# Designing a nanobody against CutA, replacement by replacement

The target is CutA, a divalent-cation tolerance protein from Bythopirellula.

Target sequence: MTSFIQIDTTTASEAEAQQISRGLVEQRLVACAHIIGPVSSIYHWKGQVEEDKEWHCLFKTRESLFNKVADAIRKSHSYKCPKIIALPIIEASEDYLAWMNSELLSDL

Its binding site brings together the N-terminus, parts of two strands, a late helix with the loop before it, and the C-terminal tail. The binder is a 114-residue nanobody, numbered sequentially along its chain rather than by an antibody convention.

Starting nanobody: QVQLVESGGGLVQAEGSLRLSCLVSGDVRDVVSLGWYRQAPGKQREFVARILYTGRLKYADSVRGRFTISKDNSKKTLYLQMGSLQPEDTAVYYCRLLTADEYWGQGTQVTVSS

Structure prediction before any mutation:
């Protein structure tokens, strides 16, 4: 039984977020994408706390497609080690999940 | 093709019990939910119970505490254990599978006599 997930990544620019998101939807690796930004990212880098602007990409897909989505993100992402995390969708409306299944690649 | 076949219906006295089965055949993938609905004469089909893709169980208020939904993946069978049956439970019971598409069985009649 396939679980549904949201995959998160961040990009250095809106243009990059658009490119990655459009590519994933076109390949039916994700059912939809949301781009949120600019956001302030705060993190340690070389011993210092840094703050940058980034764009949040949120993708809805199936867990079985995670590796394909992650590979596609790595190939197009400007970062060497981009954040690619999956959050489980513990519940969603049946109509929405059926729609996701209709838009995504089949596992068979 | 995907097919759903219900069985186990029949005539039972009030306060009695009955177990329904739904055999799911074919190449089933990307399941959203698997569950039971019922339709009494002259009424709209209504939700009874379902198992979500997470394994979470949902019940209609009218059957909570009396009915138990379960499945056996090795037998590809969905069950509905119905207890404390009342005449109001009289209906045709349908098995439903939701994936990208909606699939229904042909139904099995349950009749509860007073």
């Amino acid at each position: 039984m396939t679980s549904f997930i949201q995959i998160d990544t961040t990009t250095a620019s809106e243009a990059e977020a658009q490119q990655i998101s459009r590519g994933l939807v076109e390949q039916r690796l994700v059912a939809c994408a949301h781009i949120i930004g600019p956001v302030s990212s705060i993190y340690h880098w070389k011993g210092q706390v840094e703050e940058d602007k980034e764009w949040h990409c949120l993708f809805k897909t199936r867990e079985s497609l995670f590796n394909k989505v992650a590979d596609a993100i790595r190939k197009s992402h400007s970062y060497k080690c981009p954040k690619i995390i999956a959050l489980p969708i513990i519940e969603a409306s049946e109509d929405y999940l059926a729609w996701m299944n209709s838009e995504l690649l089949s596992d068979l | 093709q995907v097919q759903l076949v219900e069985s186990g219906g029949g005539l039972v006295q009030a306060e009695g019990s009955l177990r329904l089965s739904c055999l799911v055949s074919g190449d089933v993938r990307d399941v959203v939910s698997l569950g039971w609905y019922r339709q009494a004469p002259g009424k709209q089909r209504e939700f009874v119970a379902r198992i979500l893709y997470t394994g979470r169980l949902k019940y209609a208020d009218s059957v909570r505490g009396r009915f138990t939904i379960s499945k056996d993946n090795s037998k590809k069978t969905l069950y509905l254990q119905m207890g404390s049956l009342q005449p109001e439970d009289t209906a045709v019971y349908y098995c439903r599978l939701l994936t990208a598409d909606e699939y229904w069985g042909q139904g099995t009649q349950v009749t509860v006599s007073s």

All structures and binding outcomes here are computed rather than measured. Every replacement is in the binder, and each variant is built from the running best and compared with it. The binder's three recognition loops are called CDR1, CDR2 and CDR3.

## Arg29Tyr

The Arg29Tyr variant is judged against the starting design, and its predicted binding is worse. In CDR1, Arg29 rests against target Leu108. With tyrosine, the nanobody cannot be placed reliably, so we have no new contacts to read. A rigid ring may suit this spot less well than a flexible, charged chain. Arg29 stays.

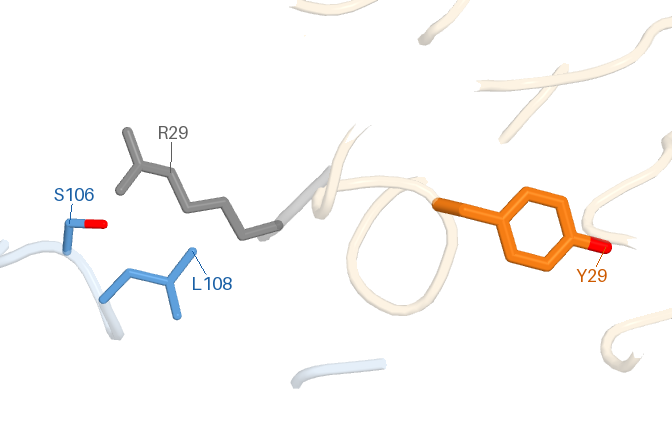
Arg29Tyr, laid onto the earlier pose near target Ser106 and Leu108, with the old side chain gray, the new one orange and target residues blue. Dashes in these pictures mark polar contacts in a single prediction; the discussion ignores those that don't recur across predictions.

## Asp30Tyr and Tyr53Phe

Checked in silico, Asp30Tyr with Tyr53Phe looks like a large upgrade. Asp30, in CDR1, forms a salt bridge with target Arg62 but also lies near the like charge of target Asp107. Tyr30 gives up the bridge, packs against the target's Thr2, Arg62, Ser106 and Asp107, and hydrogen-bonds to both the side chain and backbone of Asp107. Its backbone bond to target Asn101 persists.

In CDR2, removing the hydroxyl at position 53 costs a hydrogen bond to the backbone of target Ile89. The ring stays against target Phe4 and Leu97, trading Met1 and Ser3 for Ile89 and Glu91. Relief of charge repulsion and a better nonpolar fit may both contribute. The pair becomes the running best.

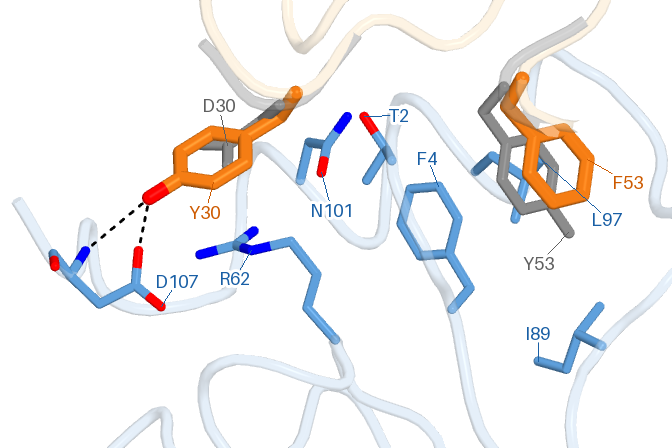
Asp30Tyr and Tyr53Phe among target Thr2, Phe4, Arg62, Ile89, Leu97, Asn101 and Asp107.

## Val31Leu and Phe53Thr

For Val31Leu with Phe53Thr, the predicted effect on binding is neutral. Position 31 in CDR1 holds target Thr2 through a backbone hydrogen bond, which leucine keeps. Thr53 retains target Phe4, loses the ring's other packing partners, and both touches Thr2 and bonds to its backbone.

Elsewhere, binder Ser33, Leu52 and Thr54 gain contacts, while binder Lys58 loses its salt bridge to target Glu91. Gains and losses plausibly cancel, and neither replacement is kept.

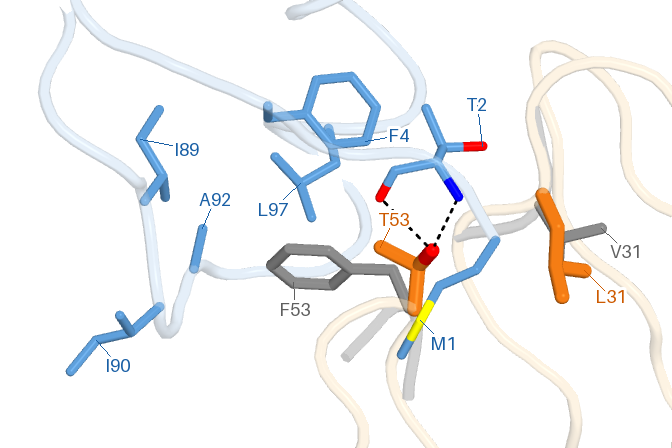
Val31Leu and Phe53Thr near target Met1, Thr2, Phe4, Ile89 and Leu97.

## Tyr30Ile and Thr54Ile

The variant carrying Tyr30Ile and Thr54Ile is predicted to bind far worse, and it yields no trustworthy complex. Isoleucine lacks the reach and the hydroxyl that Tyr30 offers the target's tail. At position 54 in CDR2, it adds bulk where threonine already lies against target Ile90. Either could be responsible, and both are dropped.

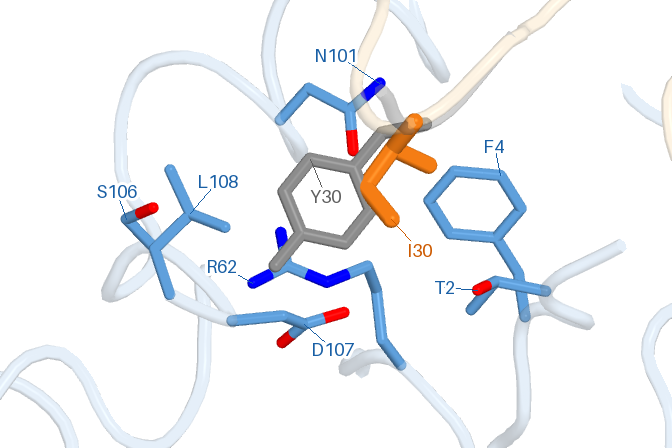
Tyr30Ile near target Thr2, Arg62, Asn101, Ser106 and Asp107.

## Val31Ala and Arg56Lys

In the model, Val31Ala with Arg56Lys looks like a downgrade. Ala31 loses the backbone bond to target Thr2 and only grazes the N-terminus. Lys56, in CDR2, preserves arginine's salt bridge to target Glu91. Binder Val32 shifts from target Glu94 toward Phe4, while binder Ser33 and Phe53 gain packing. The lost hydrogen bond is a plausible cause, though lysine cannot be cleared. The running best stands.

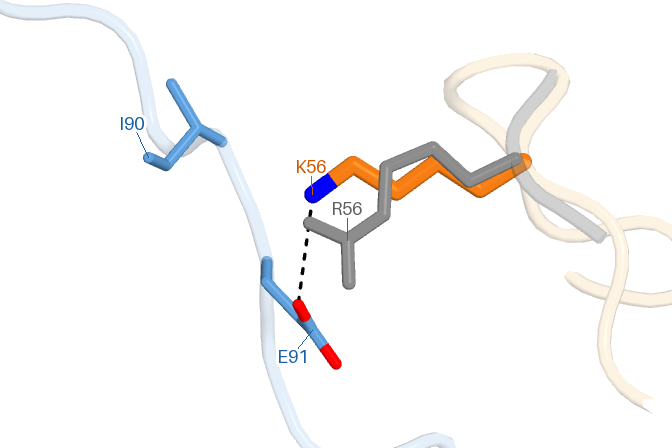
Arg56Lys beside target Ile90 and Glu91.

## Tyr30Lys and Arg50Lys

The computed effect of Tyr30Lys with Arg50Lys is strongly unfavorable for binding. Lys30 keeps the backbone bond to target Asn101, but loses the bonds to Asp107 and brings a positive charge close to Arg62. Lys50, in CDR2, reproduces arginine's packing and salt bridge with target Glu94. The contacts therefore cast suspicion on position 30. Neither replacement is carried forward.

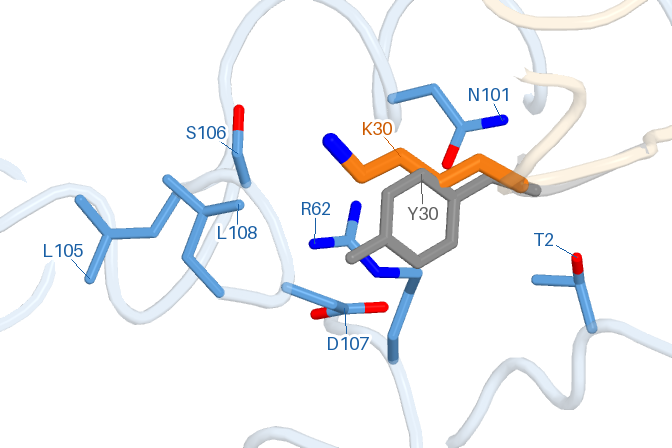
Tyr30Lys near target Arg62, Asn101, Ser106 and Asp107.

## Thr99Met

The Thr99Met variant is weighed against the running best, and its predicted binding is about equivalent. Both side chains at this CDR3 position merely brush target Ala98 and Asn101, so the longer methionine seems to find nothing more to grip. A new backbone bond between binder Phe53 and target Thr2 brings no clear gain. Thr99 stays.

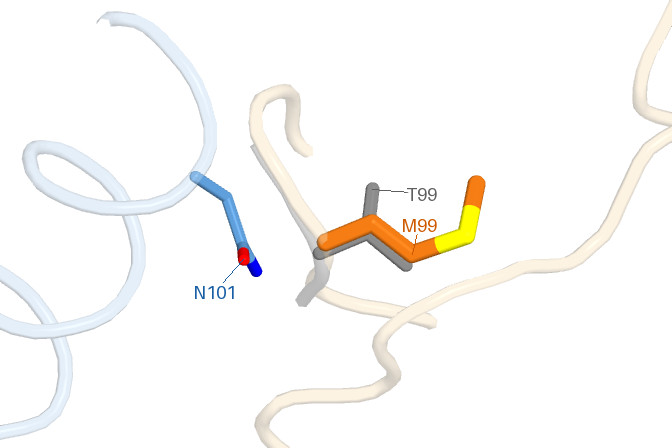
Thr99Met beside target Asn101.

## Leu98Ile

Tested computationally, Leu98Ile looks like a wash. Leu98, in CDR3, lies on the target helix at Glu94 and Ala98, whereas isoleucine reaches only Glu94. The position appears to tolerate a similarly sized aliphatic group, even without the Ala98 contact. Leucine is retained.

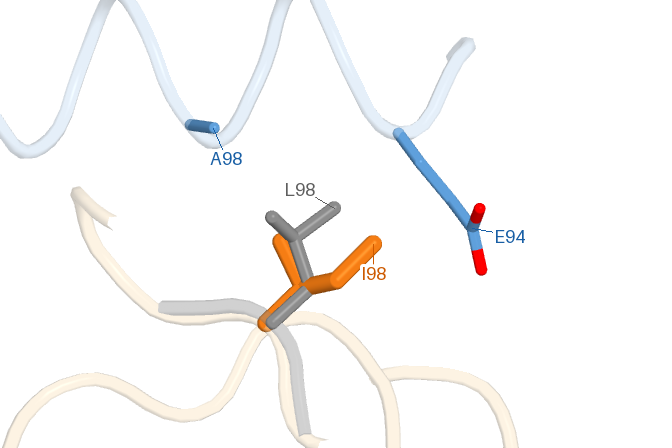
Leu98Ile beside target Glu94 and Ala98.

## Ile51Phe

The predicted effect of Ile51Phe is favorable for binding. Neither residue at this CDR2 position makes a steady target contact here. Nearby, binder Phe53 gains a backbone-to-backbone hydrogen bond with target Thr2, while binder Tyr30 loses one bond to target Asp107 and binder Thr54 loses its packing on target Ile90.

These contacts do not explain the gain, since the same Thr2 bond appears with Thr99Met to no clear benefit. The larger residue may act indirectly by shaping the loop. Phe51 joins the running best.

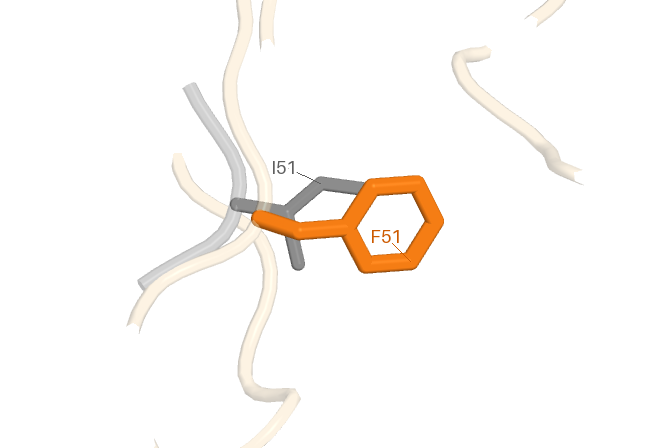
Ile51Phe, with no target residue close enough to be drawn.

## Gly55Trp and Leu98Tyr

The variant combining Gly55Trp and Leu98Tyr is judged far worse in predicted binding, and its placement is uncertain. Gly55, in CDR2, only skims target Met1, but glycine permits backbone turns that tryptophan resists. Tyrosine may also be too large for leucine's place against target Glu94 and Ala98. We cannot separate the two, and both are discarded.

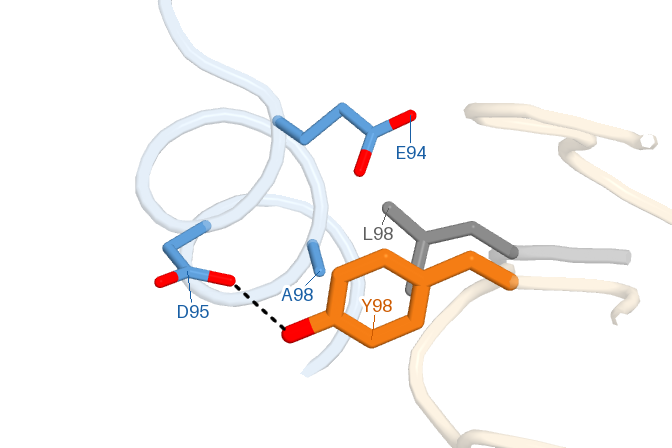
Leu98Tyr near target Glu94, Asp95 and Ala98.

## Phe53Tyr

Checked in silico, Phe53Tyr looks like a downgrade. The restored hydroxyl comes with hydrogen bonds to the backbones of target Ile89 and Glu91, but packing on Ile89 and the backbone bond to Thr2 disappear.

A buried hydroxyl must shed its water and find room, and the new bonds may not repay that cost. This single replacement suggests that Tyr53Phe contributes to the earlier paired gain. Phe53 stays.

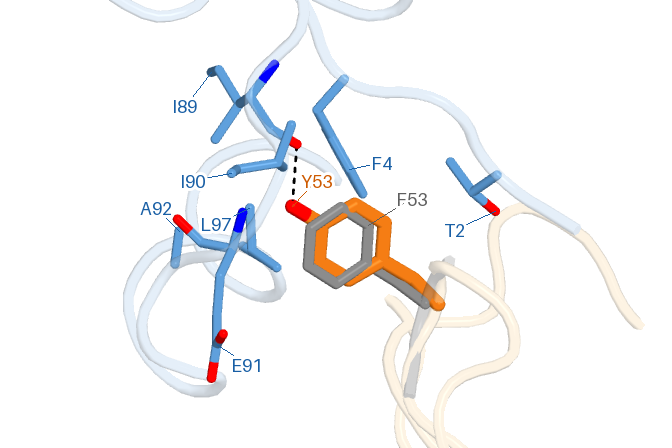
Phe53Tyr among target Thr2, Phe4, Ile89, Glu91 and Leu97.

## Ser33Trp and Leu52Tyr

For Ser33Trp with Leu52Tyr, the computed effect is strongly unfavorable, and no dependable binding arrangement emerges. Ser33, in CDR1, hydrogen-bonds to target Glu94, while Leu52, in CDR2, lightly touches target Glu91 and Glu94. Two large rings could crowd these glutamates, and tryptophan also removes the serine hydroxyl. Neither is kept.

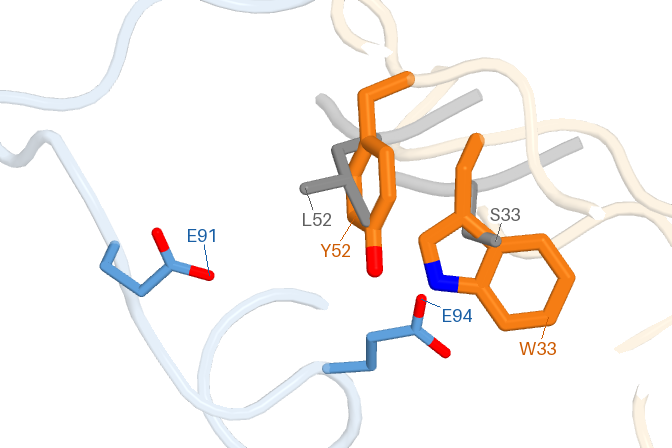
Ser33Trp and Leu52Tyr, laid onto the earlier pose near target Glu91 and Glu94.

## Arg29Trp and Val31Thr

The variant with Arg29Trp and Val31Thr is predicted to bind far worse than the running best. It cannot be positioned with confidence, so the fate of the contacts with target Leu108 and Thr2 is unknown. The result echoes the earlier ring at position 29, although making position 31 more polar could also matter. Both replacements are dropped.

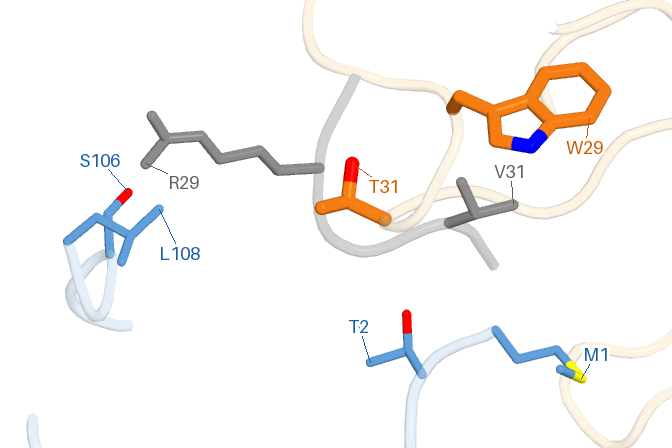
Arg29Trp and Val31Thr, laid onto the earlier pose near target Met1, Thr2, Ser106 and Leu108.

## Arg50Lys and Leu52Val

In the model, Arg50Lys with Leu52Val looks like an upgrade. Lys50 keeps the salt bridge to target Glu94 without arginine's packing against it. Val52 withdraws from the target's glutamates and just brushes Met1. Smaller side chains may ease crowding while preserving the charge pair, though neither can take sole credit.

Lysine is evidently acceptable at position 50 in this setting, which strengthens the case against Lys30 in the earlier pair. Both replacements enter the running best.

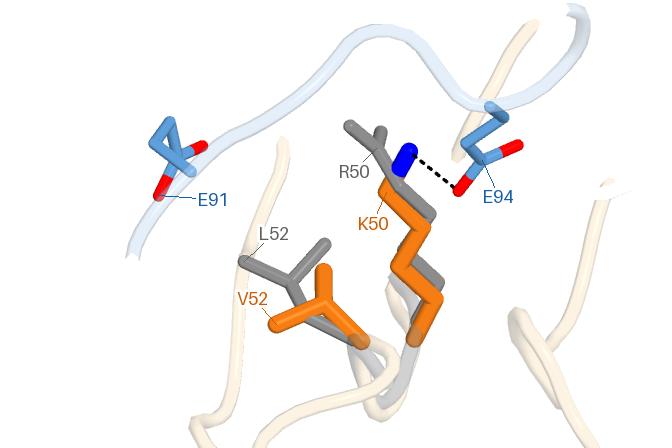
Arg50Lys and Leu52Val near target Glu91 and Glu94.

## Lys50Asp and Thr54Asn

The predicted effect of Lys50Asp with Thr54Asn is strongly unfavorable, leaving no reliable complex to inspect. Aspartate puts a negative charge where lysine pairs with target Glu94, so repulsion is a likely explanation. Thr54 by now only grazes target Met1 and Ile90, but asparagine may still play a part. The running best is unchanged.

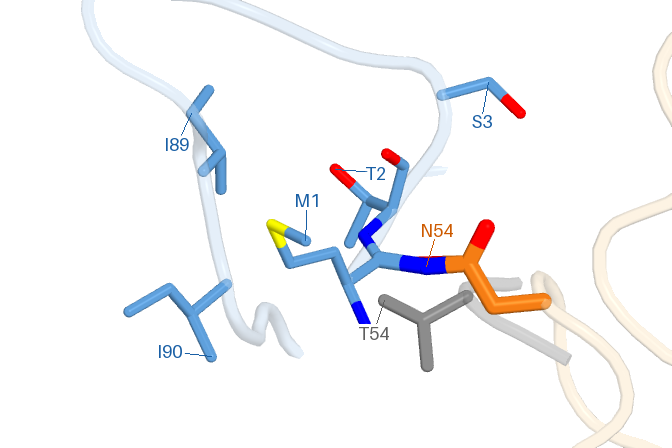
Thr54Asn near target Met1, Thr2, Ser3, Ile89 and Ile90.

## Phe53Tyr, revisited

The Phe53Tyr variant is now judged with Lys50 and Val52 present, and its predicted binding is again worse. This time it keeps the backbone bond to target Thr2 and packs against that residue, while binder Tyr30 loses its own packing there.

As before, tyrosine bonds to the backbones of target Ile89 and Glu91 but stops packing on Ile89. A poorly accommodated hydroxyl fits both results better than loss of the Thr2 bond does. Phe53 remains.

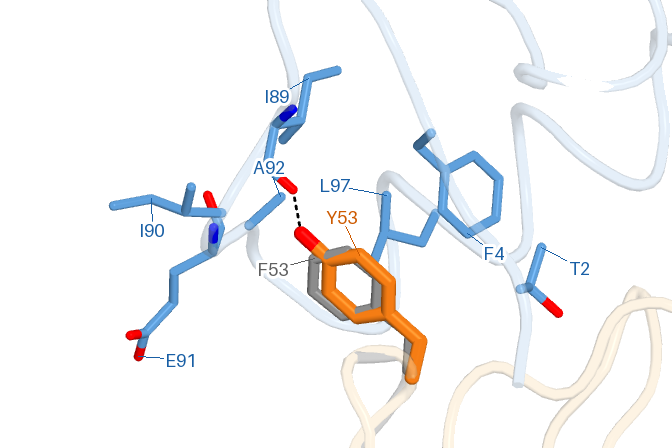
Phe53Tyr near target Thr2, Phe4, Ile89, Glu91 and Leu97.

## Arg29Tyr and Val31Asp

Tested computationally, Arg29Tyr with Val31Asp looks like a large downgrade, with no credible placement on the target. Arg29 now only skims target Ser106 and Leu108, while Val31 packs on target Met1 and bonds to Thr2. Tyr29 is already unfavorable alone in the starting design, and a charge against the methionine may add to the damage. Neither is kept.

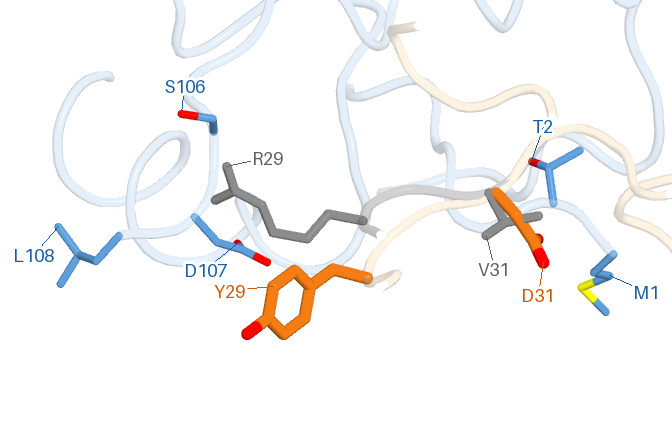
Arg29Tyr and Val31Asp near target Met1, Thr2, Ser106, Asp107 and Leu108.

## The resulting design

The overall best carries Asp30Tyr, Arg50Lys, Ile51Phe, Leu52Val and Tyr53Phe. It is predicted to bind far better than the start, with moderate confidence in the modelled interface. In this complex, binder Phe51 packs on target Met1, and binder Tyr30 again has both bonds to target Asp107.

Final nanobody: QVQLVESGGGLVQAEGSLRLSCLVSGDVRYVVSLGWYRQAPGKQREFVAKFVFTGRLKYADSVRGRFTISKDNSKKTLYLQMGSLQPEDTAVYYCRLLTADEYWGQGTQVTVSS

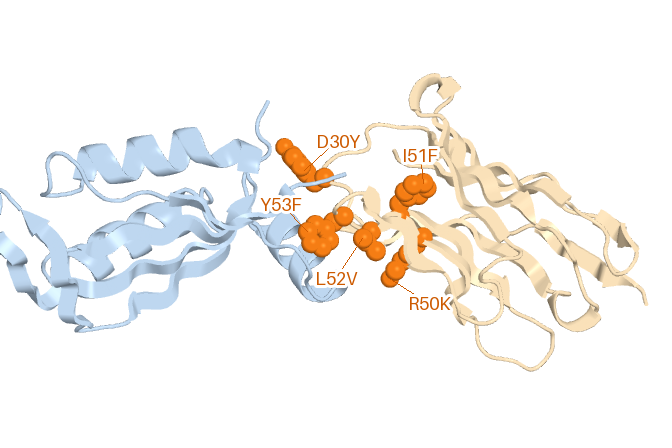
The whole final complex, with the target pale blue, the binder pale orange and the side chains that differ from the start as orange spheres.

## What this target wants from a binder

The predictions favor tyrosine at binder position 30, where a neutral ring with a hydroxyl can lie against target Arg62 and bond to Asp107. At position 53 they favor phenylalanine over tyrosine against target Phe4, Ile89 and Leu97, although threonine is tolerated alongside Leu31.

The target's glutamates are met by positive charge: binder Lys50 and Arg96 pair with Glu94, supported by the small hydroxyl of Ser33, while binder Arg56 and Lys58 pair with Glu91. Modest aliphatic side chains suit binder position 31 beside the target's N-terminus and position 98 on its helix, where binder Val32 and Ala100 also pack. Phe51 is favored, perhaps for loop shape, as is Val52 together with Lys50.

The predictions argue against a ring at binder position 29 and an added hydroxyl on the ring at 53. Less certainly, because the evidence comes from paired replacements, they discourage isoleucine or lysine at 30, alanine or polar residues at 31, negative charge at 50, and bulky aromatics at 33, 52, 55 and 98.